# Side-chain changes in a nanobody designed against a Lyngbya ASCH domain-containing protein

Target, an ASCH domain-containing protein from Lyngbya (possibly a single domain of it): MVALSFSVFKQKLLSGEKTQTVRTPRKSPIKVGCKLQIYWKQRSPTQSQKLFDAECTKIQSILIDSQQRVYLDNTILSAEEVEHFSQLDGFDNSEDFFDYLGEFEGVVIHWKRLAELRK

Starting binder, a nanobody (VHH) of 119 residues: QVQLVESGGGLVQPGGSLRLSCAASGFTFSDFNNYWVRQAPGKGPEWLSHMEKDGSTIKYTDSVKGRFTISRDNAKNTLYLQMNSLKPDDTAVYYCVALRTNNKITPYWGQGTQVTVSS

Modelled complex:
């Protein structure tokens, strides 16, 4: 079970609009089927809030180079695909996405929110 | 030293054909996933075609599907792009790209070859 902490996109997380995140690689990689705890500001002793439980549905490798080329697994994304990917990741557009991430190497973690049947 | 060298670009009339070649040295194309990517002035890169390292999977973007054909000659360590029914919108610099498929994305790019489709 792994906690994923966020400091941006709280409303998009809660609404279900955002179901993926770009992260640096972990020493022990997250795998499909892994249980996830989605946290808001987990390292804040006063602001930390668990938002929901989730399950990892897909893991992709990502590289963003110094020329803003985006590699996603075996695919080099077009400008249109980068724009769409940026929006799925919670950004309004690719410019904001690149400003936030810069050059980057890591993984994309996808999830589905788990329904709480006892509620 | 790893090197990719594209050739076969040039000026062609609409409806014409060109065959691009990409010779690799310092690595073997069949050990990497292979791509053709183009970039028009002022635009981001556009993924065109993809061949997996073992040659088993070949994919094309919709804008070139049916007109462009990726192929590889393993004996010559050379990747090809046959381009038919060329349009002015195909005007761009064309790059071959090799990607390592393990946990780390490692792209190698050629220098590019110019294709200009103009009457």
């Amino acid at each position: 079970m792994v906690a994923l902490s966020f400091s941006v996109f709280k409303q998009k997380l809660l609404s279900g609009e955002k179901t993926q995140t770009v992260r640096t690689p972990r020493k022990s990689p997250i795998k499909v089927g892994c249980k996830l705890q989605i946290y808001w500001k987990q390292r804040s002793p006063t602001q930390s809030q668990k938002l929901f439980d989730a399950e990892c549905t897909k893991i992709q490798s990502i590289l963003i180079d110094s020329q803003q080329r985006v590699y996603l697994d075996n695919t080099i994304l077009s400008a249109e695909e980068v724009e769409h990917f940026s929006q799925l990741d919670g950004f309004d557009n690719s410019e904001d996405f690149f400003d936030y991430l810069g050059e980057f190497e890591g993984v994309v973690i996808h999830w589905k929110r788990l329904a709480e049947l006892r509620k | 030293q790893v090197q990719l060298v594209e050739s076969g670009g040039g000026l062609v009339q609409p409806g014409g054909s060109l065959r691009l070649s990409c010779a690799a040295s310092g690595f073997t194309f069949s050990d990497f996933n292979n791509y053709w990517v183009r970039q028009a002035p002022g635009k981001g890169p556009e993924w065109l075609s993809h061949m997996e390292k073992d040659g088993s999977t070949i994919k094309y973007t919709d804008s070139v599907k049916g007109r462009f054909t990726i192929s590889r000659d393993n004996a010559k360590n050379t990747l090809y792009l046959q381009m038919n029914s060329l349009k002015p919108d195909d005007t761009a610099v064309y790059y071959c790209v090799a990607l390592r498929t393990n946990n780390k994305i490692t792209p190698y790019w050629g220098q590019g070859t110019q294709v200009t489709v103009s009457s």

The site on the target combines strand residues Leu63, Arg69 and Tyr71 with a loop running from Asp73 through Asn74, Thr75 and Ile76 toward Ser78, and with Glu105 in another loop. Residues are numbered sequentially along each chain, without an antibody numbering scheme.

In the starting design, the binder's CDR1 residues Asn33 and Tyr35 hydrogen-bond to target Asn74, while Tyr35, framework Trp47 and CDR3 Val97 gather around target Ile76. Binder Leu99, Ile105 and Pro107 in CDR3, together with framework Trp109, lie against the strands, and all touch target Tyr71.

All structures and effects on binding described here are computed rather than measured, and may be mistaken. Each variant is built from and compared with the best design so far, called the template.

## 1. L99I

Predicted affinity for the L99I variant stays about the same. Binder Leu99, in CDR3, rests against target Tyr71 and Asn74, whereas Ile99 keeps only the Tyr71 contact. Isoleucine is just as large and nonpolar but branches closer to the backbone, and covering the aromatic ring appears to be enough here. The starting design remains the template.

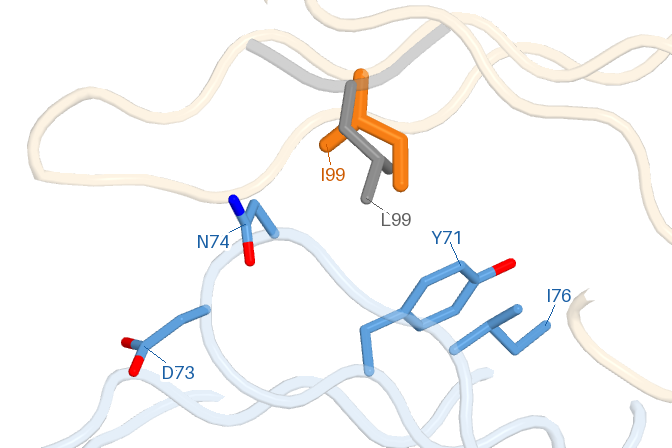
L99I near target Tyr71, Asp73, Asn74 and Ile76, with the old side chain gray, the new one orange and target residues blue. In every panel, a dashed line is a polar contact in that particular model; a bond that most other predictions lack is treated as absent in the text.

## 2. Y35M and H50T

If the binder is given Y35M and H50T, it will likely bind the target better. In CDR1, Met35 gives up the hydrogen bond from Tyr35 to the backbone of target Asn74 but stays against Ile76. In CDR2, His50 only grazes Asn74, whereas Thr50 sits against it and hydrogen-bonds to its backbone.

Other binder residues also gain contacts: Trp47 with target Thr75, Trp109 with Ile76, and Glu52 through a hydrogen bond to Asn74. Removing two bulky rings may let the target loop settle closer, although this variant cannot divide the credit between the changes. Both are carried into the new template.

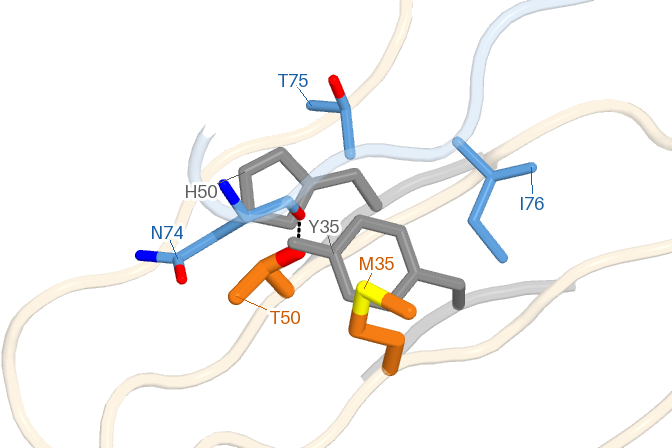
Y35M and H50T beside target Asn74, Thr75 and Ile76.

## 3. K104R

Think of K104R as a roughly neutral change for predicted binding. Binder Lys104, in CDR3, makes only marginal contact with target Glu105, while Arg104 lies against it and forms a salt bridge. The charges are complementary, but an ion pair near water often earns little more than it costs to desolvate and order its side chains, which may be the case here. The template keeps Lys104.

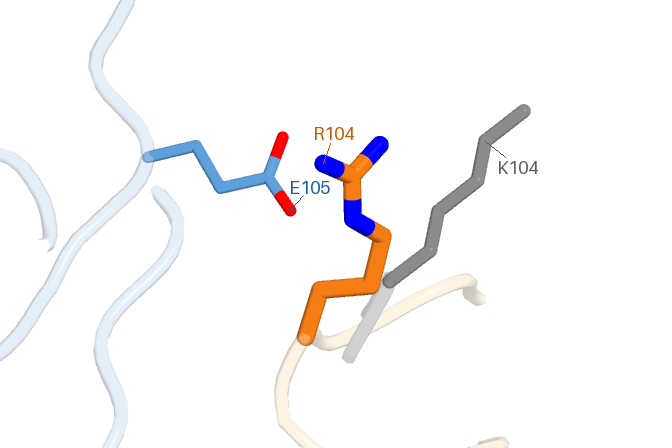
K104R and target Glu105, with the template superposed on the variant's pose.

## 4. N33E

Predicted affinity for the N33E variant drops sharply. Binder Asn33, in CDR1, hydrogen-bonds to target Asn74, and with Glu33 the complex can no longer be placed reliably. Glutamate is longer, lacks a side-chain hydrogen-bond donor and brings a negative charge toward a loop that already carries Asp73. Any of these could be responsible, and Asn33 is retained.

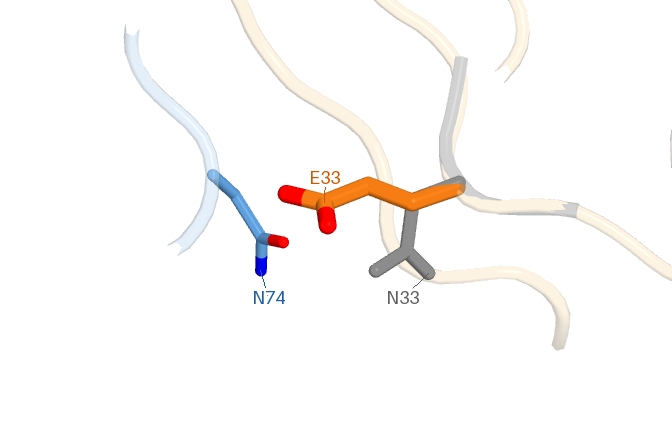
N33E beside target Asn74, with the variant superposed on the template's pose.

## 5. E52Q and P107W

If the binder is given E52Q and P107W, it will likely bind the target far worse. In the template, CDR2 Glu52 hydrogen-bonds to target Asn74, and CDR3 Pro107 nestles against target Leu63 and Tyr71. The variant yields no dependable binding arrangement.

Glutamine preserves the size of glutamate and can still hydrogen-bond, whereas tryptophan replaces a compact, rigid ring with the largest side chain. P107W is therefore the likelier cause on chemical grounds, but the two effects are not separated. Neither change is kept.

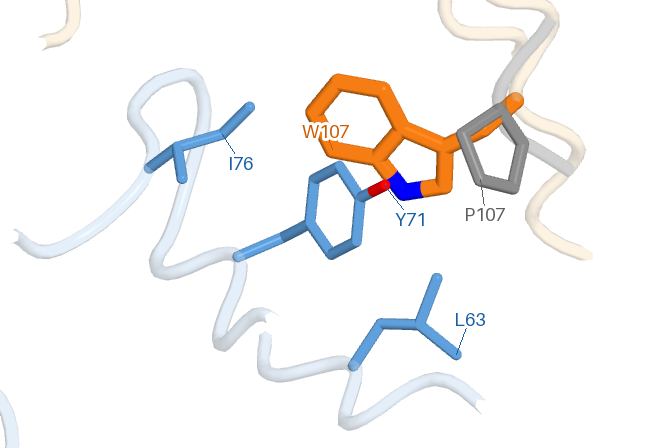
P107W overlaid on the template's pose, with target Leu63, Tyr71 and Ile76.

## 6. N103K and P107Y

Think of N103K with P107Y as a large downgrade to predicted binding. Binder Asn103, in CDR3, has no persistent contact with the target, while Pro107 touches both Leu63 and Tyr71. Again the variant has no well-defined position on the target. The loss of Pro107 to an aromatic residue is shared with variant 5, which strengthens the suspicion without clearing Lys103. The template is unchanged.

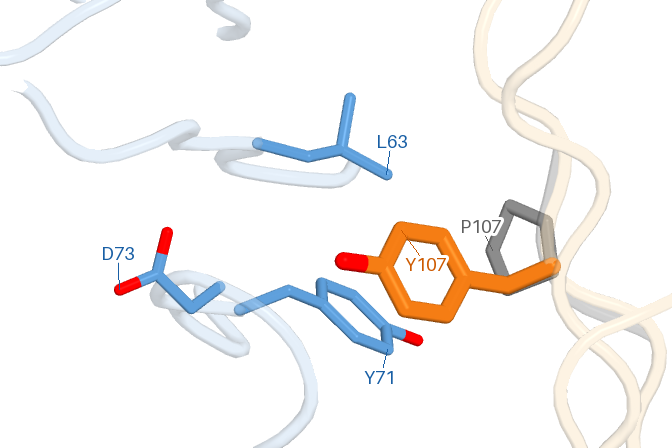
P107Y overlaid on the template's pose, with target Leu63, Tyr71 and Asp73.

## 7. I105F

Predicted affinity for the I105F variant is essentially unchanged. Binder Ile105, in CDR3, contacts target Ile62 and Leu63. Phe105 keeps these, extends to target Ser61 and Glu105, and makes a backbone hydrogen bond to that glutamate. This part of the site evidently has room for a larger hydrophobic group, but the wider footprint brings no clear benefit. Ile105 stays.

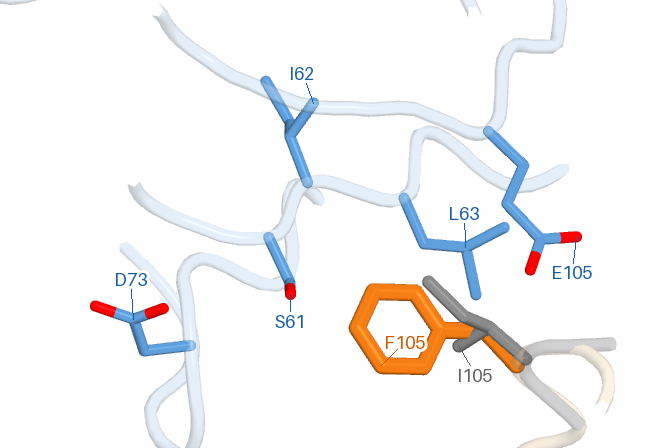
I105F among target Ser61, Ile62, Leu63, Asp73 and Glu105.

## 8. P107I

If the binder is given P107I, it will likely bind the target much more weakly. The contacts of binder Pro107 with target Leu63 and Tyr71 give way to a complex whose geometry is uncertain. This change stands alone, so losing the proline is sufficient for a large predicted loss. Isoleucine is hydrophobic too, suggesting that proline supplies something more, such as a compact fit or a backbone restraint that shapes CDR3. Pro107 is retained.

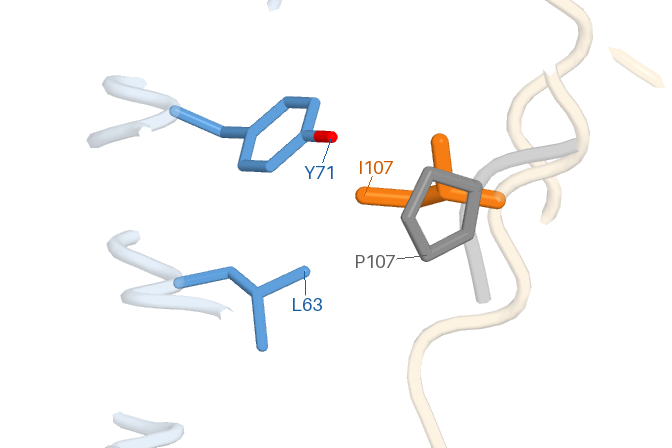
P107I overlaid on the template's pose, with target Leu63 and Tyr71.

## 9. E52D

Think of E52D as making little difference to predicted binding. Binder Glu52 reaches from CDR2 to hydrogen-bond with target Asn74. Aspartate carries the same charge on a shorter arm and makes no lasting contact. The hydrogen bond thus appears dispensable, perhaps because binder Asn33 and Thr50 already engage Asn74. The template keeps Glu52.

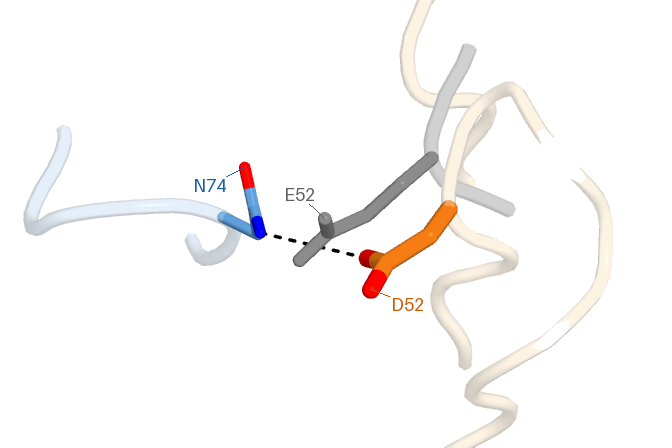
E52D beside target Asn74.

## 10. T50A

Predicted affinity for the T50A variant goes down. Binder Thr50 fits against target Asn74 and hydrogen-bonds to its backbone, while Ala50 has no stable contact with the target. Alanine lacks both the hydroxyl and the branching methyl group, so the loss could reflect the missing bond, the looser fit or both. Smallness alone does not seem to suffice at this position, and Thr50 stays.

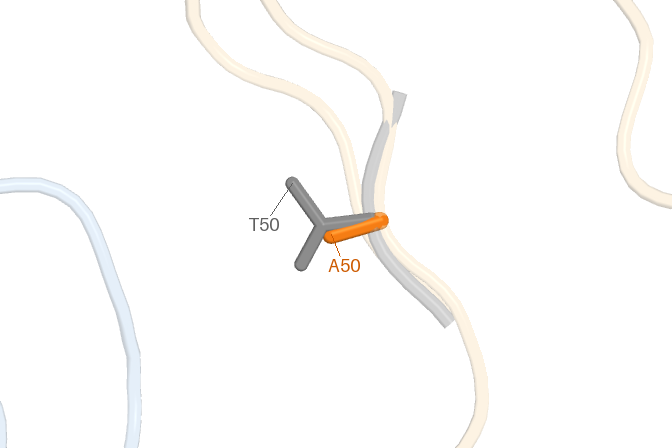
T50A with the template superposed on the variant's pose, where no target residue is near enough to be drawn.

## 11. P107L

If the binder is given P107L, it will likely bind the target far worse. Proline's ring sits against target Leu63 and Tyr71, but no trustworthy complex emerges with leucine. Because leucine branches farther from the backbone than isoleucine, the result of variant 8 is unlikely to come from isoleucine's particular shape. The change is discarded.

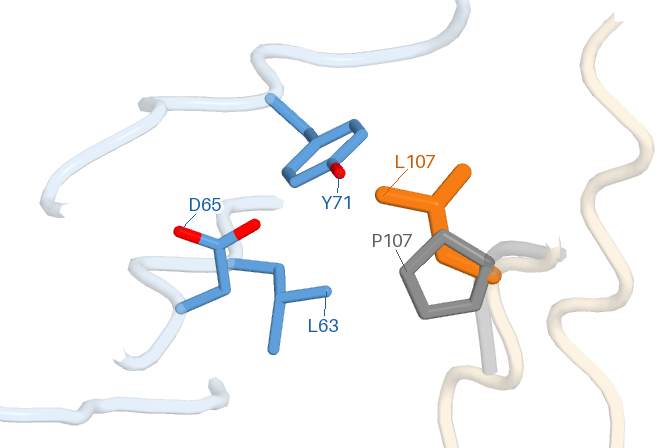
P107L overlaid on the template's pose, with target Leu63, Asp65 and Tyr71.

## 12. P107M

Think of P107M as a severe downgrade to predicted binding. Methionine is unbranched and flexible, so it might be expected to adapt to the space proline occupies against target Leu63 and Tyr71, yet the binder again has no convincing placement. Every replacement tried here is both larger than proline and without its backbone ring, so crowding and loss of loop shape remain equally possible. The template keeps Pro107.

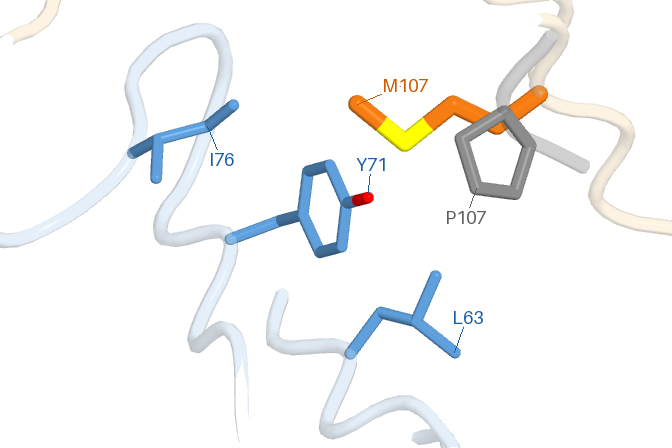
P107M overlaid on the template's pose, with target Leu63, Tyr71 and Ile76.

## 13. M35L

Predicted affinity for the M35L variant goes up. Binder Met35, in CDR1, touches target Ile76, and Leu35 keeps that contact while adding Thr75. A branched, less flexible hydrophobic side chain plausibly fits this stretch of loop more snugly and gives up less freedom on binding. Leu35 joins Thr50 in the new template.

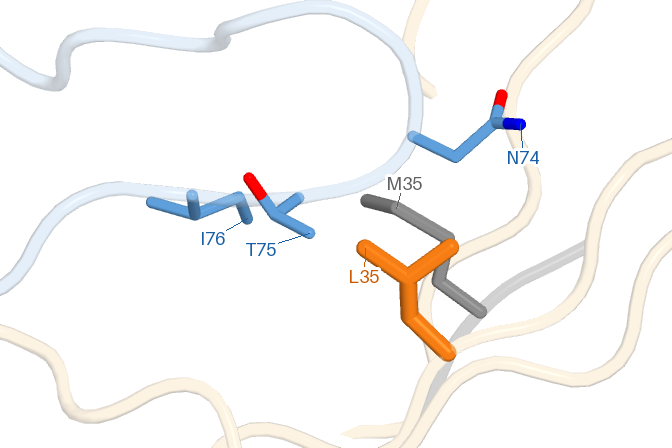
M35L beside target Asn74, Thr75 and Ile76.

## 14. T50D

If the binder is given T50D, it will likely bind the target much less well. Binder Thr50 hydrogen-bonds to the backbone of target Asn74, whereas the Asp50 variant cannot be positioned with any certainty. Aspartate is similar in size but normally cannot donate a hydrogen bond, and its charge is costly to bury. Together with N33E, this suggests that the close surroundings of Asn74 suit neutral polar groups better than carboxylates. Thr50 is retained.

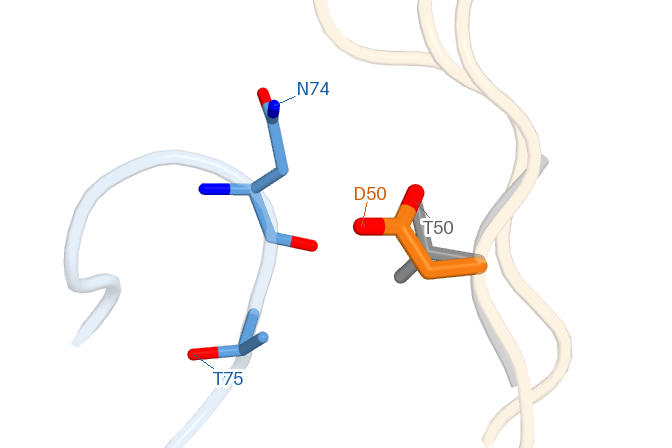
T50D overlaid on the template's pose, with target Asn74 and Thr75.

## 15. F29L

Think of F29L as an upgrade to predicted binding. Neither Phe29 nor Leu29, in the binder's CDR1, makes a sustained contact with the target, so the differences appear elsewhere. Binder Trp47 gains contact with target Ile76, and CDR2 Lys59 gains a hydrogen bond to the backbone of target Asp73. Meanwhile binder Ile105 loses contact with target Ser61, Ile62 and Tyr71.

Position 29 usually points into a nanobody's own fold, so a smaller residue may subtly shift how the binder sits. The contacts do not establish the mechanism. Leu29 is carried into the new template.

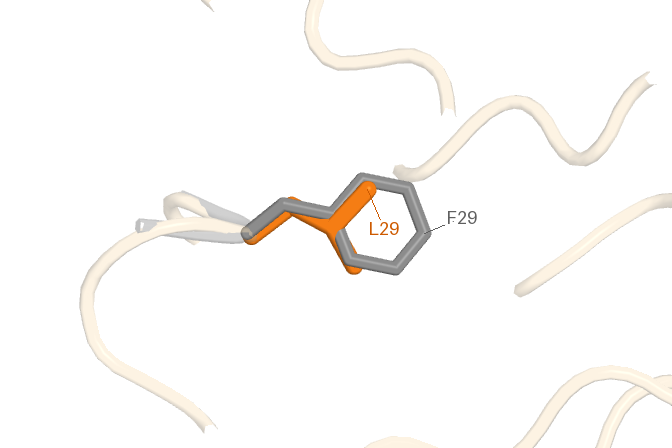
F29L with the template superposed on the variant's pose, where no target residue lies close enough to be shown.

## 16. T50H

Predicted affinity for the T50H variant falls steeply. Restoring the starting histidine removes the close fit of binder Thr50 against target Asn74 and its hydrogen bond to that backbone. His50 merely brushes Asn74 and Thr75, and the bond from binder Lys59 to the Asp73 backbone also disappears. The ring may be too bulky to let the loop approach. This supports a role for H50T in the gain of variant 2, although the binder has changed since then. Thr50 stays.

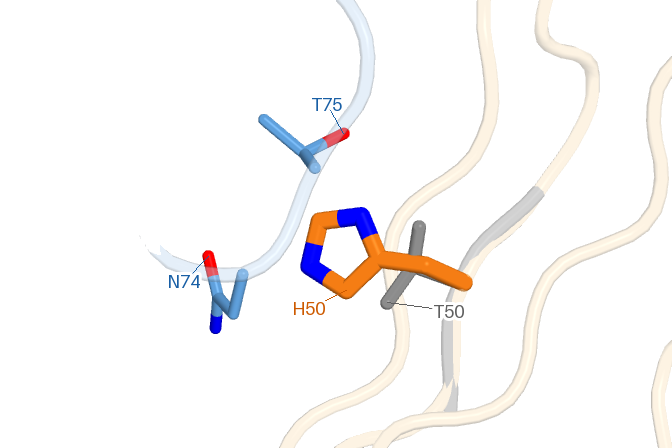
T50H beside target Asn74 and Thr75, with the template superposed on the variant's pose.

## 17. L99I and T101R

If the binder is given L99I and T101R, it will likely bind the target worse. As in variant 1, Ile99 keeps target Tyr71 but loses Asn74. Binder Thr101, also in CDR3, only skims target Asn74 and Glu105, whereas Arg101 forms a salt bridge with Asp73. The hydrogen bond from binder Lys59 to the backbone of that same aspartate is lost.

Arginine may disturb the loop's fit, but this variant alone cannot assign the loss to either change. Neither is carried forward.

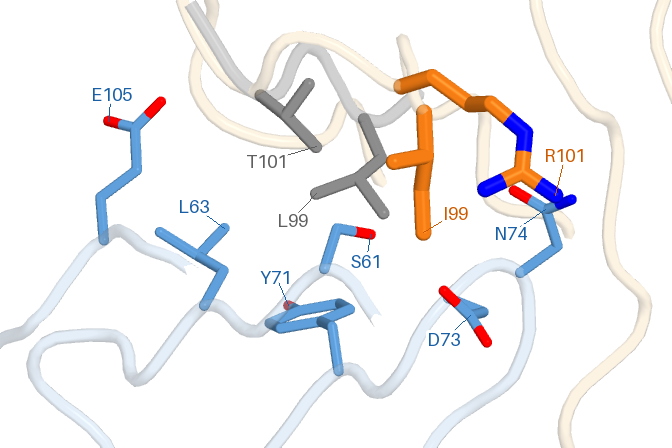
L99I and T101R among target Ser61, Leu63, Tyr71, Asp73, Asn74 and Glu105.

## 18. L99I

Think of L99I, now made alone on the current template, as a neutral change for predicted binding. This time binder Ile99 contacts both target Tyr71 and Asn74, just as Leu99 does. Either branched aliphatic residue appears to serve, which points to Arg101, alone or in combination with Ile99, as the source of the loss in variant 17. The template keeps Leu99.

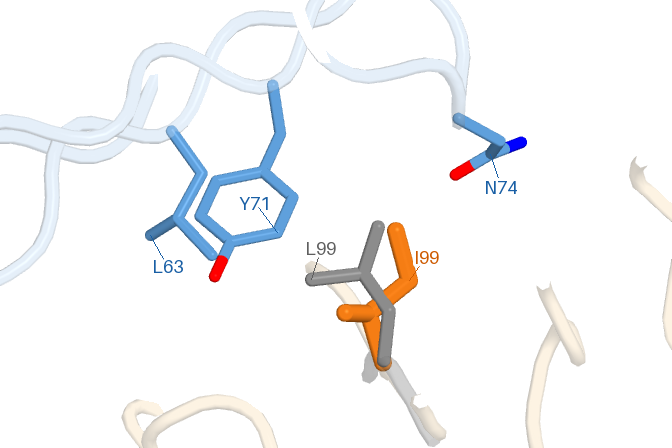
L99I beside target Leu63, Tyr71 and Asn74.

## 19. L99I and T106I

Predicted affinity for the variant with L99I and T106I goes down. Binder Ile99 now loses target Asn74 and has only a glancing contact with Tyr71. Position 106, in CDR3, has no consistent target contact as either threonine or isoleucine. Its neighbor Ile105 regains target Ser61, Ile62 and Tyr71, but the hydrogen bonds from binder Asn33 to Asn74 and from Lys59 to the Asp73 backbone are lost.

Since L99I alone is neutral, T106I or the pairing is implicated, perhaps through a shift in CDR3 that draws the binder away from the Asn74 loop. Both changes are discarded.

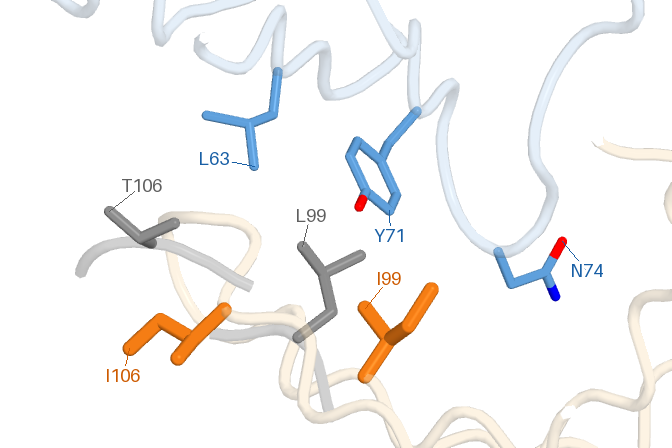
L99I and T106I with target Leu63, Tyr71 and Asn74.

## The resulting design

The best design is variant 15, which differs from the start by F29L, Y35L and H50T. It is predicted to bind far better than the starting nanobody, with moderate confidence in the modelled interface.

Final sequence: QVQLVESGGGLVQPGGSLRLSCAASGFTLSDFNNLWVRQAPGKGPEWLSTMEKDGSTIKYTDSVKGRFTISRDNAKNTLYLQMNSLKPDDTAVYYCVALRTNNKITPYWGQGTQVTVSS

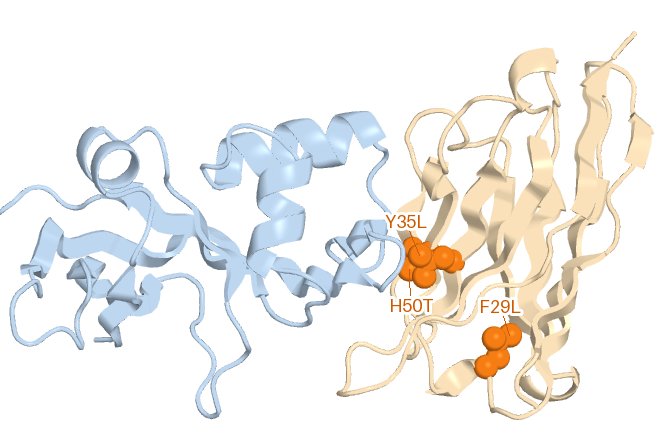
The whole final complex, with the target pale blue, the binder pale orange and the side chains that differ from the start as orange spheres.

## What the target wants from a binder

The predictions favor a close fit around the target loop from Asp73 to Ile76. At target Asn74 they favor small, neutral hydrogen-bonding side chains: asparagine at binder position 33 and threonine at 50. Glutamate at 33 and alanine, aspartate or histidine at 50 are best avoided. Next to these, target Thr75 and Ile76 suit hydrophobic cover, with leucine preferred over methionine at binder position 35 and Trp47 alongside. Leucine at 29 helps without touching the target. The accompanying bond from binder Lys59 to the Asp73 backbone is lost in several variants with weaker predicted binding, but is not tested directly.

On the strands, the predictions favor keeping binder Pro107 against target Leu63 and Tyr71 and avoiding larger side chains there. Binder position 99 accepts leucine or isoleucine against Tyr71. Binder Trp109, never varied, hydrogen-bonds to Tyr71 and lies against Arg69 and Ile76.

Additional contacts are not in themselves favored. A salt bridge from binder position 104 and a larger hydrophobic group at 105 bring no clear predicted gain, and the hydrogen bond from Glu52 can be spared. Arginine at 101 and isoleucine at 106 are disfavored, at least alongside Ile99, and both variants gain contacts while losing hydrogen bonds to the target loop.